Client: The target is an F-box domain-containing protein from Rhodosorus marinus: MSVDSLPYDVQRMVLERLDVQSKLTMRAVNKSWYNVFNDFPRWESVRIEAGKANGSEGLRSLLATIRPRKILVQGRALTPELLEVLSGSPLLEELSFHFCTFGSELDVSPLGTERNPSLKKLSFVGNRLINADSLEVLMSAQSSLIELSSRTEPKNAAEMFWAAPSREWVCTRDPETGTISSSFTKSGGSAFH

The starting minibinder is: MTEEEKEIVRKIKAKANRIWIEVEDAYIKKVDAGTYTDEEELKMFIFRKTMFELLKILDELLE

All structures and outcomes here are computed predictions, not assay results.

For the first round, how would you classify binding after the binder edits Asn17 to Leu and Glu63 to Asp?

Consultant: Sharply decreased, by prediction. Asn17, in helix 1, only grazes target Glu153, while the terminal Glu63 forms a salt bridge with target Lys186. The shorter Asp might not reach, but the variant has no reliable pose, and either edit could be responsible.

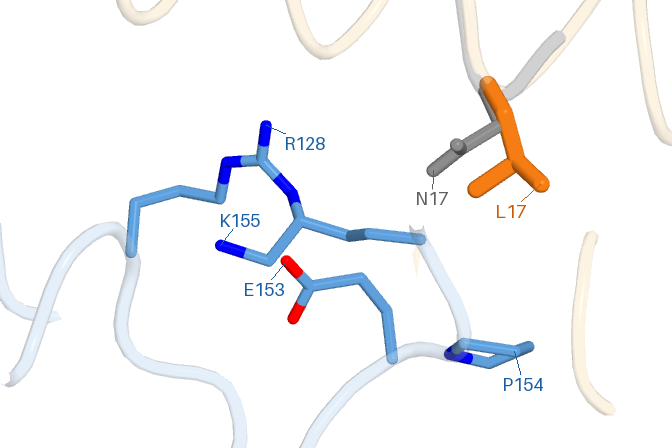
Asn17 to Leu, overlaid on the earlier pose near Glu153 and Pro154, with the old side chain gray, the new one orange and target residues blue. Each close-up shows one of several predicted models, with close polar atoms joined by dashes; the description keeps to bonds found in a majority of the models.

Client: Is it true that Asn17 to Glu with Glu24 to Tyr leaves binding unaffected?

Consultant: No, predicted binding drops steeply, and the placement becomes uncertain. Glu24, also in helix 1, rests against target Arg128. Tyr removes a complementary charge there, and Glu17 adds an acid near target Glu153. Their effects can't be separated.

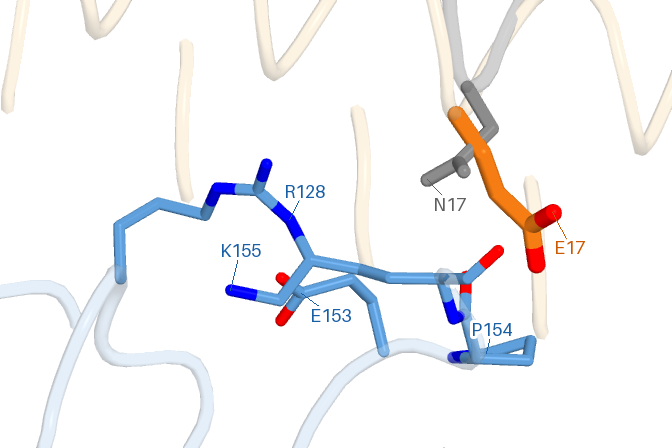
Asn17 to Glu, overlaid near target Glu153, Pro154 and Lys155.

Client: Quick question: does Ile28 to Tyr improve binding?

Consultant: No, it is predicted to bind far worse. Ile28, in helix 1, packs against target Gly103 and Leu129. No dependable pose emerges with Tyr, perhaps because its long ring cannot fit so close to the target's loops.

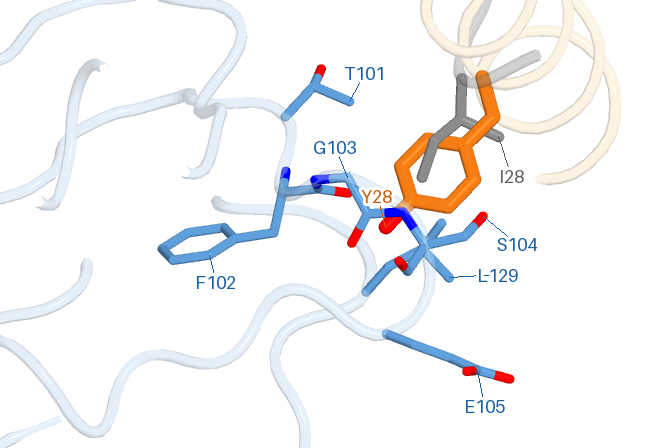
Ile28 to Tyr, overlaid near target Gly103 and Leu129.

Client: Evaluate Tyr36 to Phe with Glu53 to Lys: better, worse or equivalent?

Consultant: A much worse binder, as modelled. Tyr36, in the loop between the helices, leans on target Ala77, and Glu53 in helix 2 has no lasting partner. Phe keeps the ring, so these contacts don't explain why the pose becomes unreliable.

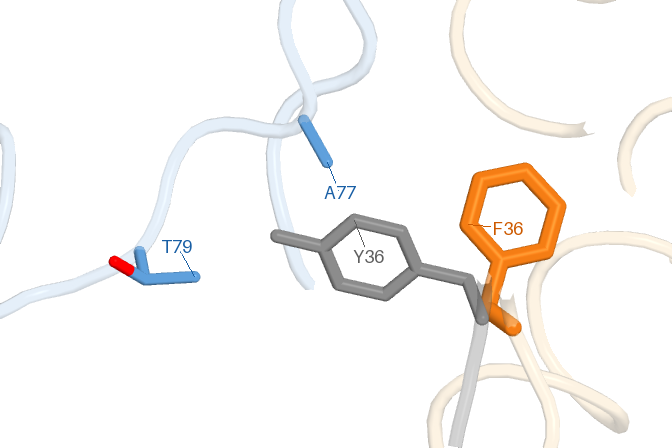
Tyr36 to Phe, overlaid near target Ala77 and Thr79.

Client: If Trp20 to Tyr goes in, is the complex more or less stable?

Consultant: About equally stable, in the prediction. Trp20, in helix 1, only brushes target Glu153, whereas Tyr packs against it and makes a hydrogen bond. An exposed hydrogen bond may gain little over bonding to water. The starting sequence remains the working design.

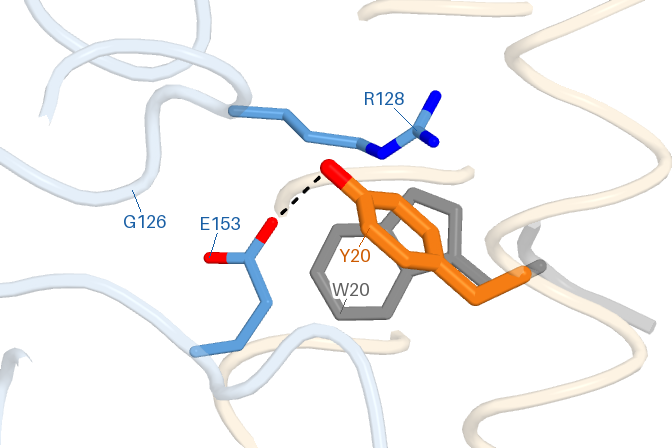
Trp20 to Tyr beside target Arg128 and Glu153.

Client: How would you classify binding with Ile21 to Glu and Arg48 to Trp?

Consultant: Predicted binding is greatly decreased, with no clear pose. Ile21, in helix 1, has only a glancing contact with target Arg128. Arg48, in helix 2, lies against target Phe99 and hydrogen-bonds to its backbone and to Thr101. Rigid Trp probably cannot reproduce those bonds, though Glu21 may contribute too.

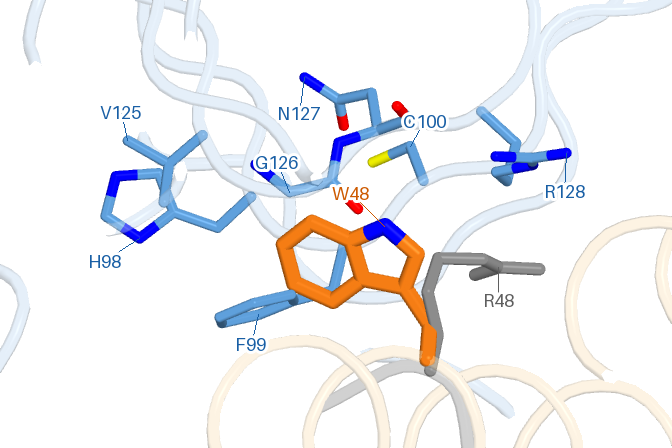
Arg48 to Trp, overlaid near target Phe99, Cys100 and Gly126.

Client: Is it true that Phe52 to His makes no difference?

Consultant: No, binding is expected to fall a long way. Phe52, in helix 2, nestles among target Phe99, Val125, Gly126, Arg151 and Pro165. His gives no trustworthy pose, suggesting that a smaller, polar ring poorly suits this largely nonpolar patch.

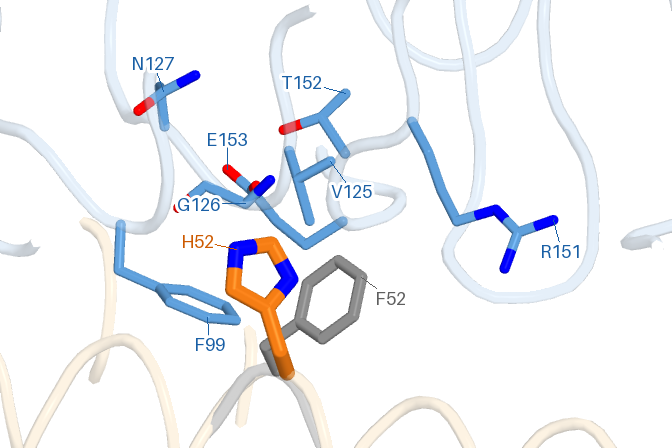
Phe52 to His, overlaid near target Phe99, Val125 and Arg151.

Client: Does Phe52 to Lys with Leu55 to Met bind better?

Consultant: No, far worse by prediction, and the model cannot place it with confidence. Lys would bring positive charge into that same patch, near target Arg151. That seems the likelier cause, but Met also alters the helix 2 contact between Leu55 and target Pro165.

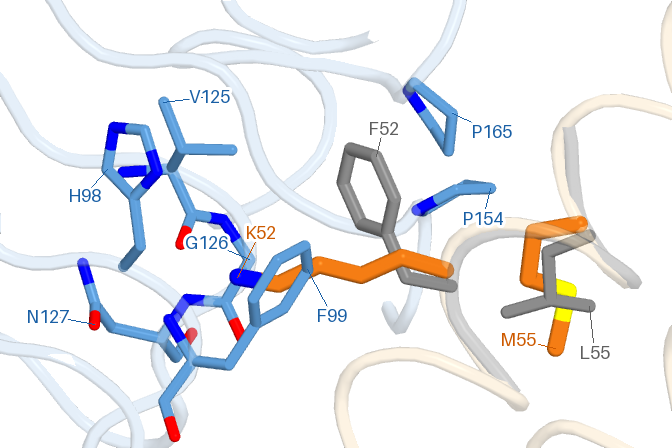
Phe52 to Lys and Leu55 to Met, overlaid near target Phe99, Val125 and Pro165.

Client: What is your verdict on Tyr27 to Met with Ile28 to Asp?

Consultant: A much worse predicted binder, lacking a settled pose. Helix 1 gives up the Tyr27 ring that covers target Thr101, and Asp28 would put a charge beside target Leu129. Either could undermine the packing.

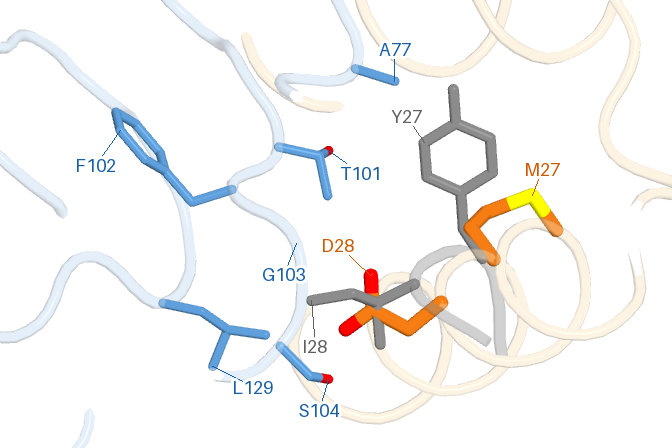
Tyr27 to Met and Ile28 to Asp, overlaid near target Thr101, Gly103 and Leu129.

Client: With Tyr27 to Phe and Phe45 to Pro, is the complex more or less stable?

Consultant: Far less stable, as computed, with its arrangement uncertain. Phe45 lies against target Ala50, Gln74, Gly75 and Phe99. Pro removes that ring and may kink helix 2. Losing the Tyr27 hydroxyl looks milder, but isn't tested alone.

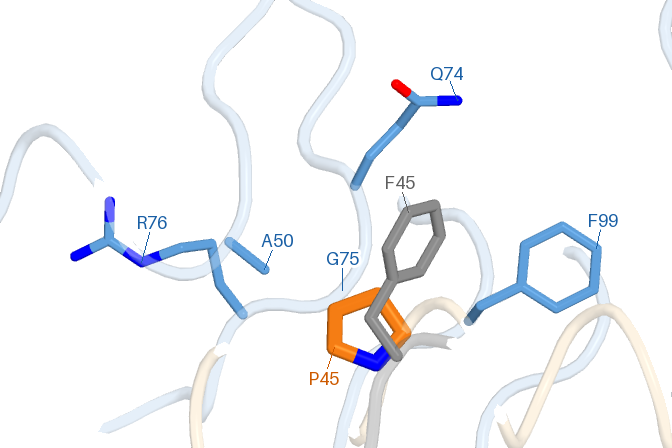
Phe45 to Pro, overlaid near target Ala50, Gln74 and Phe99.

Client: Classify the effect of Glu24 to His with Asp59 to Leu.

Consultant: Strongly decreased predicted binding, without a reliable pose. Asp59, late in helix 2, just skims target Pro165 and Ser166. As in the second round, the acid beside target Arg128 is lost, which hints that Glu24 matters, though both rounds carry another edit.

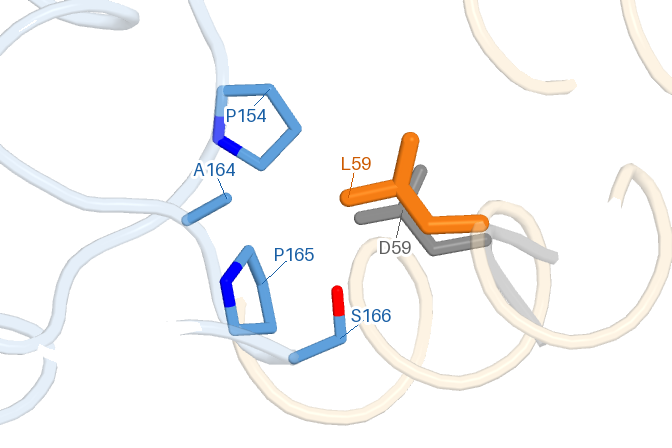
Asp59 to Leu, overlaid near target Pro165 and Ser166.

Client: Is it true that Arg48 to Met with Phe52 to Met leaves binding intact?

Consultant: No, modelled binding drops heavily, and the pose is doubtful. Met cannot supply Arg48's hydrogen bonds or Phe52's flat aromatic face, so both contacts around target Phe99 plausibly suffer.

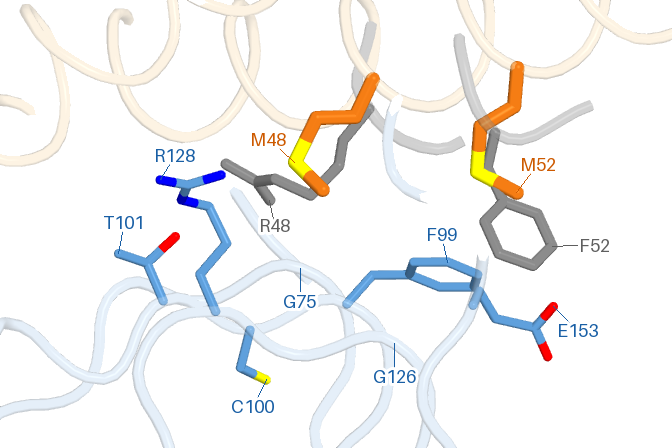
Arg48 to Met and Phe52 to Met beside target Phe99, Thr101 and Gly126.

Client: Do Glu41 to Lys and Leu55 to Tyr improve binding?

Consultant: No, the prediction is far worse, with no convincing placement. Glu41, in helix 2, packs against target Ala50 and Arg76, forms a salt bridge with Arg76, and hydrogen-bonds to the backbone of Gly51 and Ala77. Reversing its charge probably disrupts this network, while Tyr55 might also crowd target Pro165.

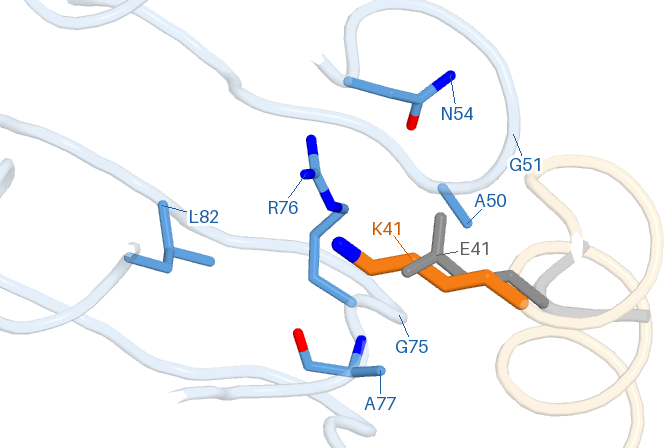
Glu41 to Lys, overlaid near target Gly51, Arg76 and Ala77.

Client: Evaluate Arg48 to Lys: better, worse or equivalent?

Consultant: A better binder, by prediction. Lys keeps the packing on target Phe99 and the hydrogen bond to Thr101, while its backbone partner shifts from Phe99 to Cys100. Its compact charged tip may fit this loop better. Binder Asn17 also gains contact with target Met160. This becomes the working design.

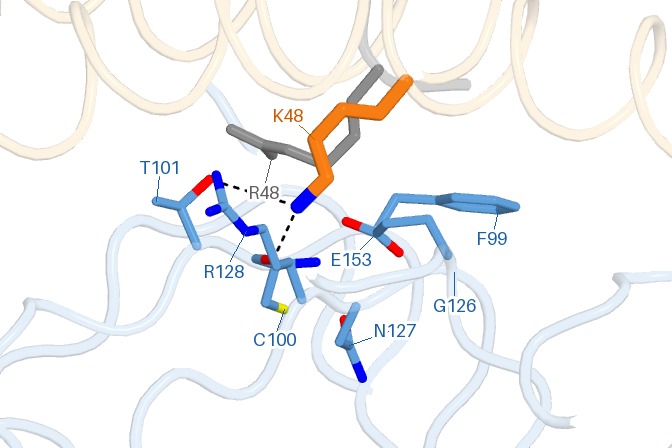
Arg48 to Lys beside target Phe99, Cys100 and Thr101.

Client: If Leu42 to Phe and Lys48 to Met go into that, is the complex more or less stable?

Consultant: Much less stable, as modelled. In helix 2, Leu42 only grazes target Ala50 and Gly51, whereas Phe packs against Ala50. Met48 still touches target Phe99 but loses the hydrogen bonds to Cys100 and Thr101. That loss is the likelier cause, though it isn't isolated. The working design keeps Leu42 and Lys48.

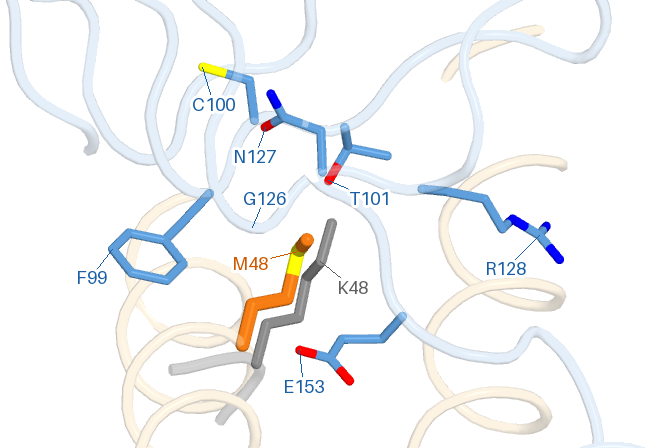
Lys48 to Met beside target Phe99, Cys100 and Thr101.

Client: How would you classify binding after Asn17 to Glu and Lys56 to Leu?

Consultant: Increased, by prediction. Lys56, in helix 2, sits near the like charge of target Arg151. Leu removes that repulsion and packs against target Pro165 and Ser166. Glu17 keeps Asn17's contact with target Pro154 but loses Met160, and binder Lys48 gains a hydrogen bond to the backbone of target Gly126. Leu56 offers the clearer explanation, but neither edit is tested alone. Both enter the working design.

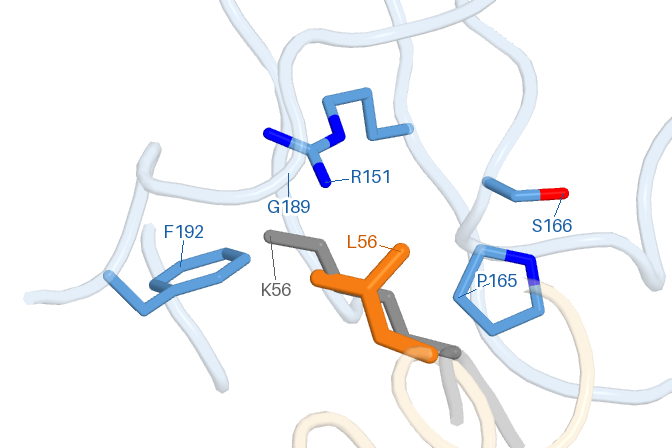
Lys56 to Leu beside target Arg151, Pro165 and Ser166.

Client: Which design is best overall?

Consultant: This one, carrying Asn17 to Glu, Arg48 to Lys and Lys56 to Leu. Its modelled interface is confident, and it is predicted to bind far better than the start: MTEEEKEIVRKIKAKAERIWIEVEDAYIKKVDAGTYTDEEELKMFIFKKTMFELLLILDELLE

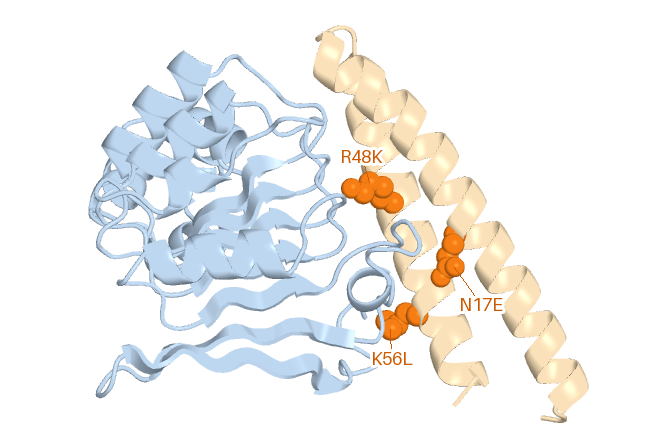
The final complex, with the target pale blue, the binder pale orange and the changed side chains as orange spheres.

Client: So what does this target want from a binder?

Consultant: The predictions favor a helix 2 with Phe45 and Phe52 flanking target Phe99, and Lys48 between them hydrogen-bonding to the target backbone. They favor an acid at binder position 41 for target Arg76, and nonpolar side chains at 55 and 56 against target Pro165. In helix 1, the best design retains Glu24 and Asp25 opposite target Arg128, Tyr27 and Ile28 against Thr101, and Asp32 bonding to Ser104. Position 20 accepts Trp or Tyr.

The clearest things to avoid are Tyr at 28 and His at 52. Paired edits also caution against positive charge at 41, 52 or 56, nonpolar residues at 48, losing the acid at 24, and proline within helix 2.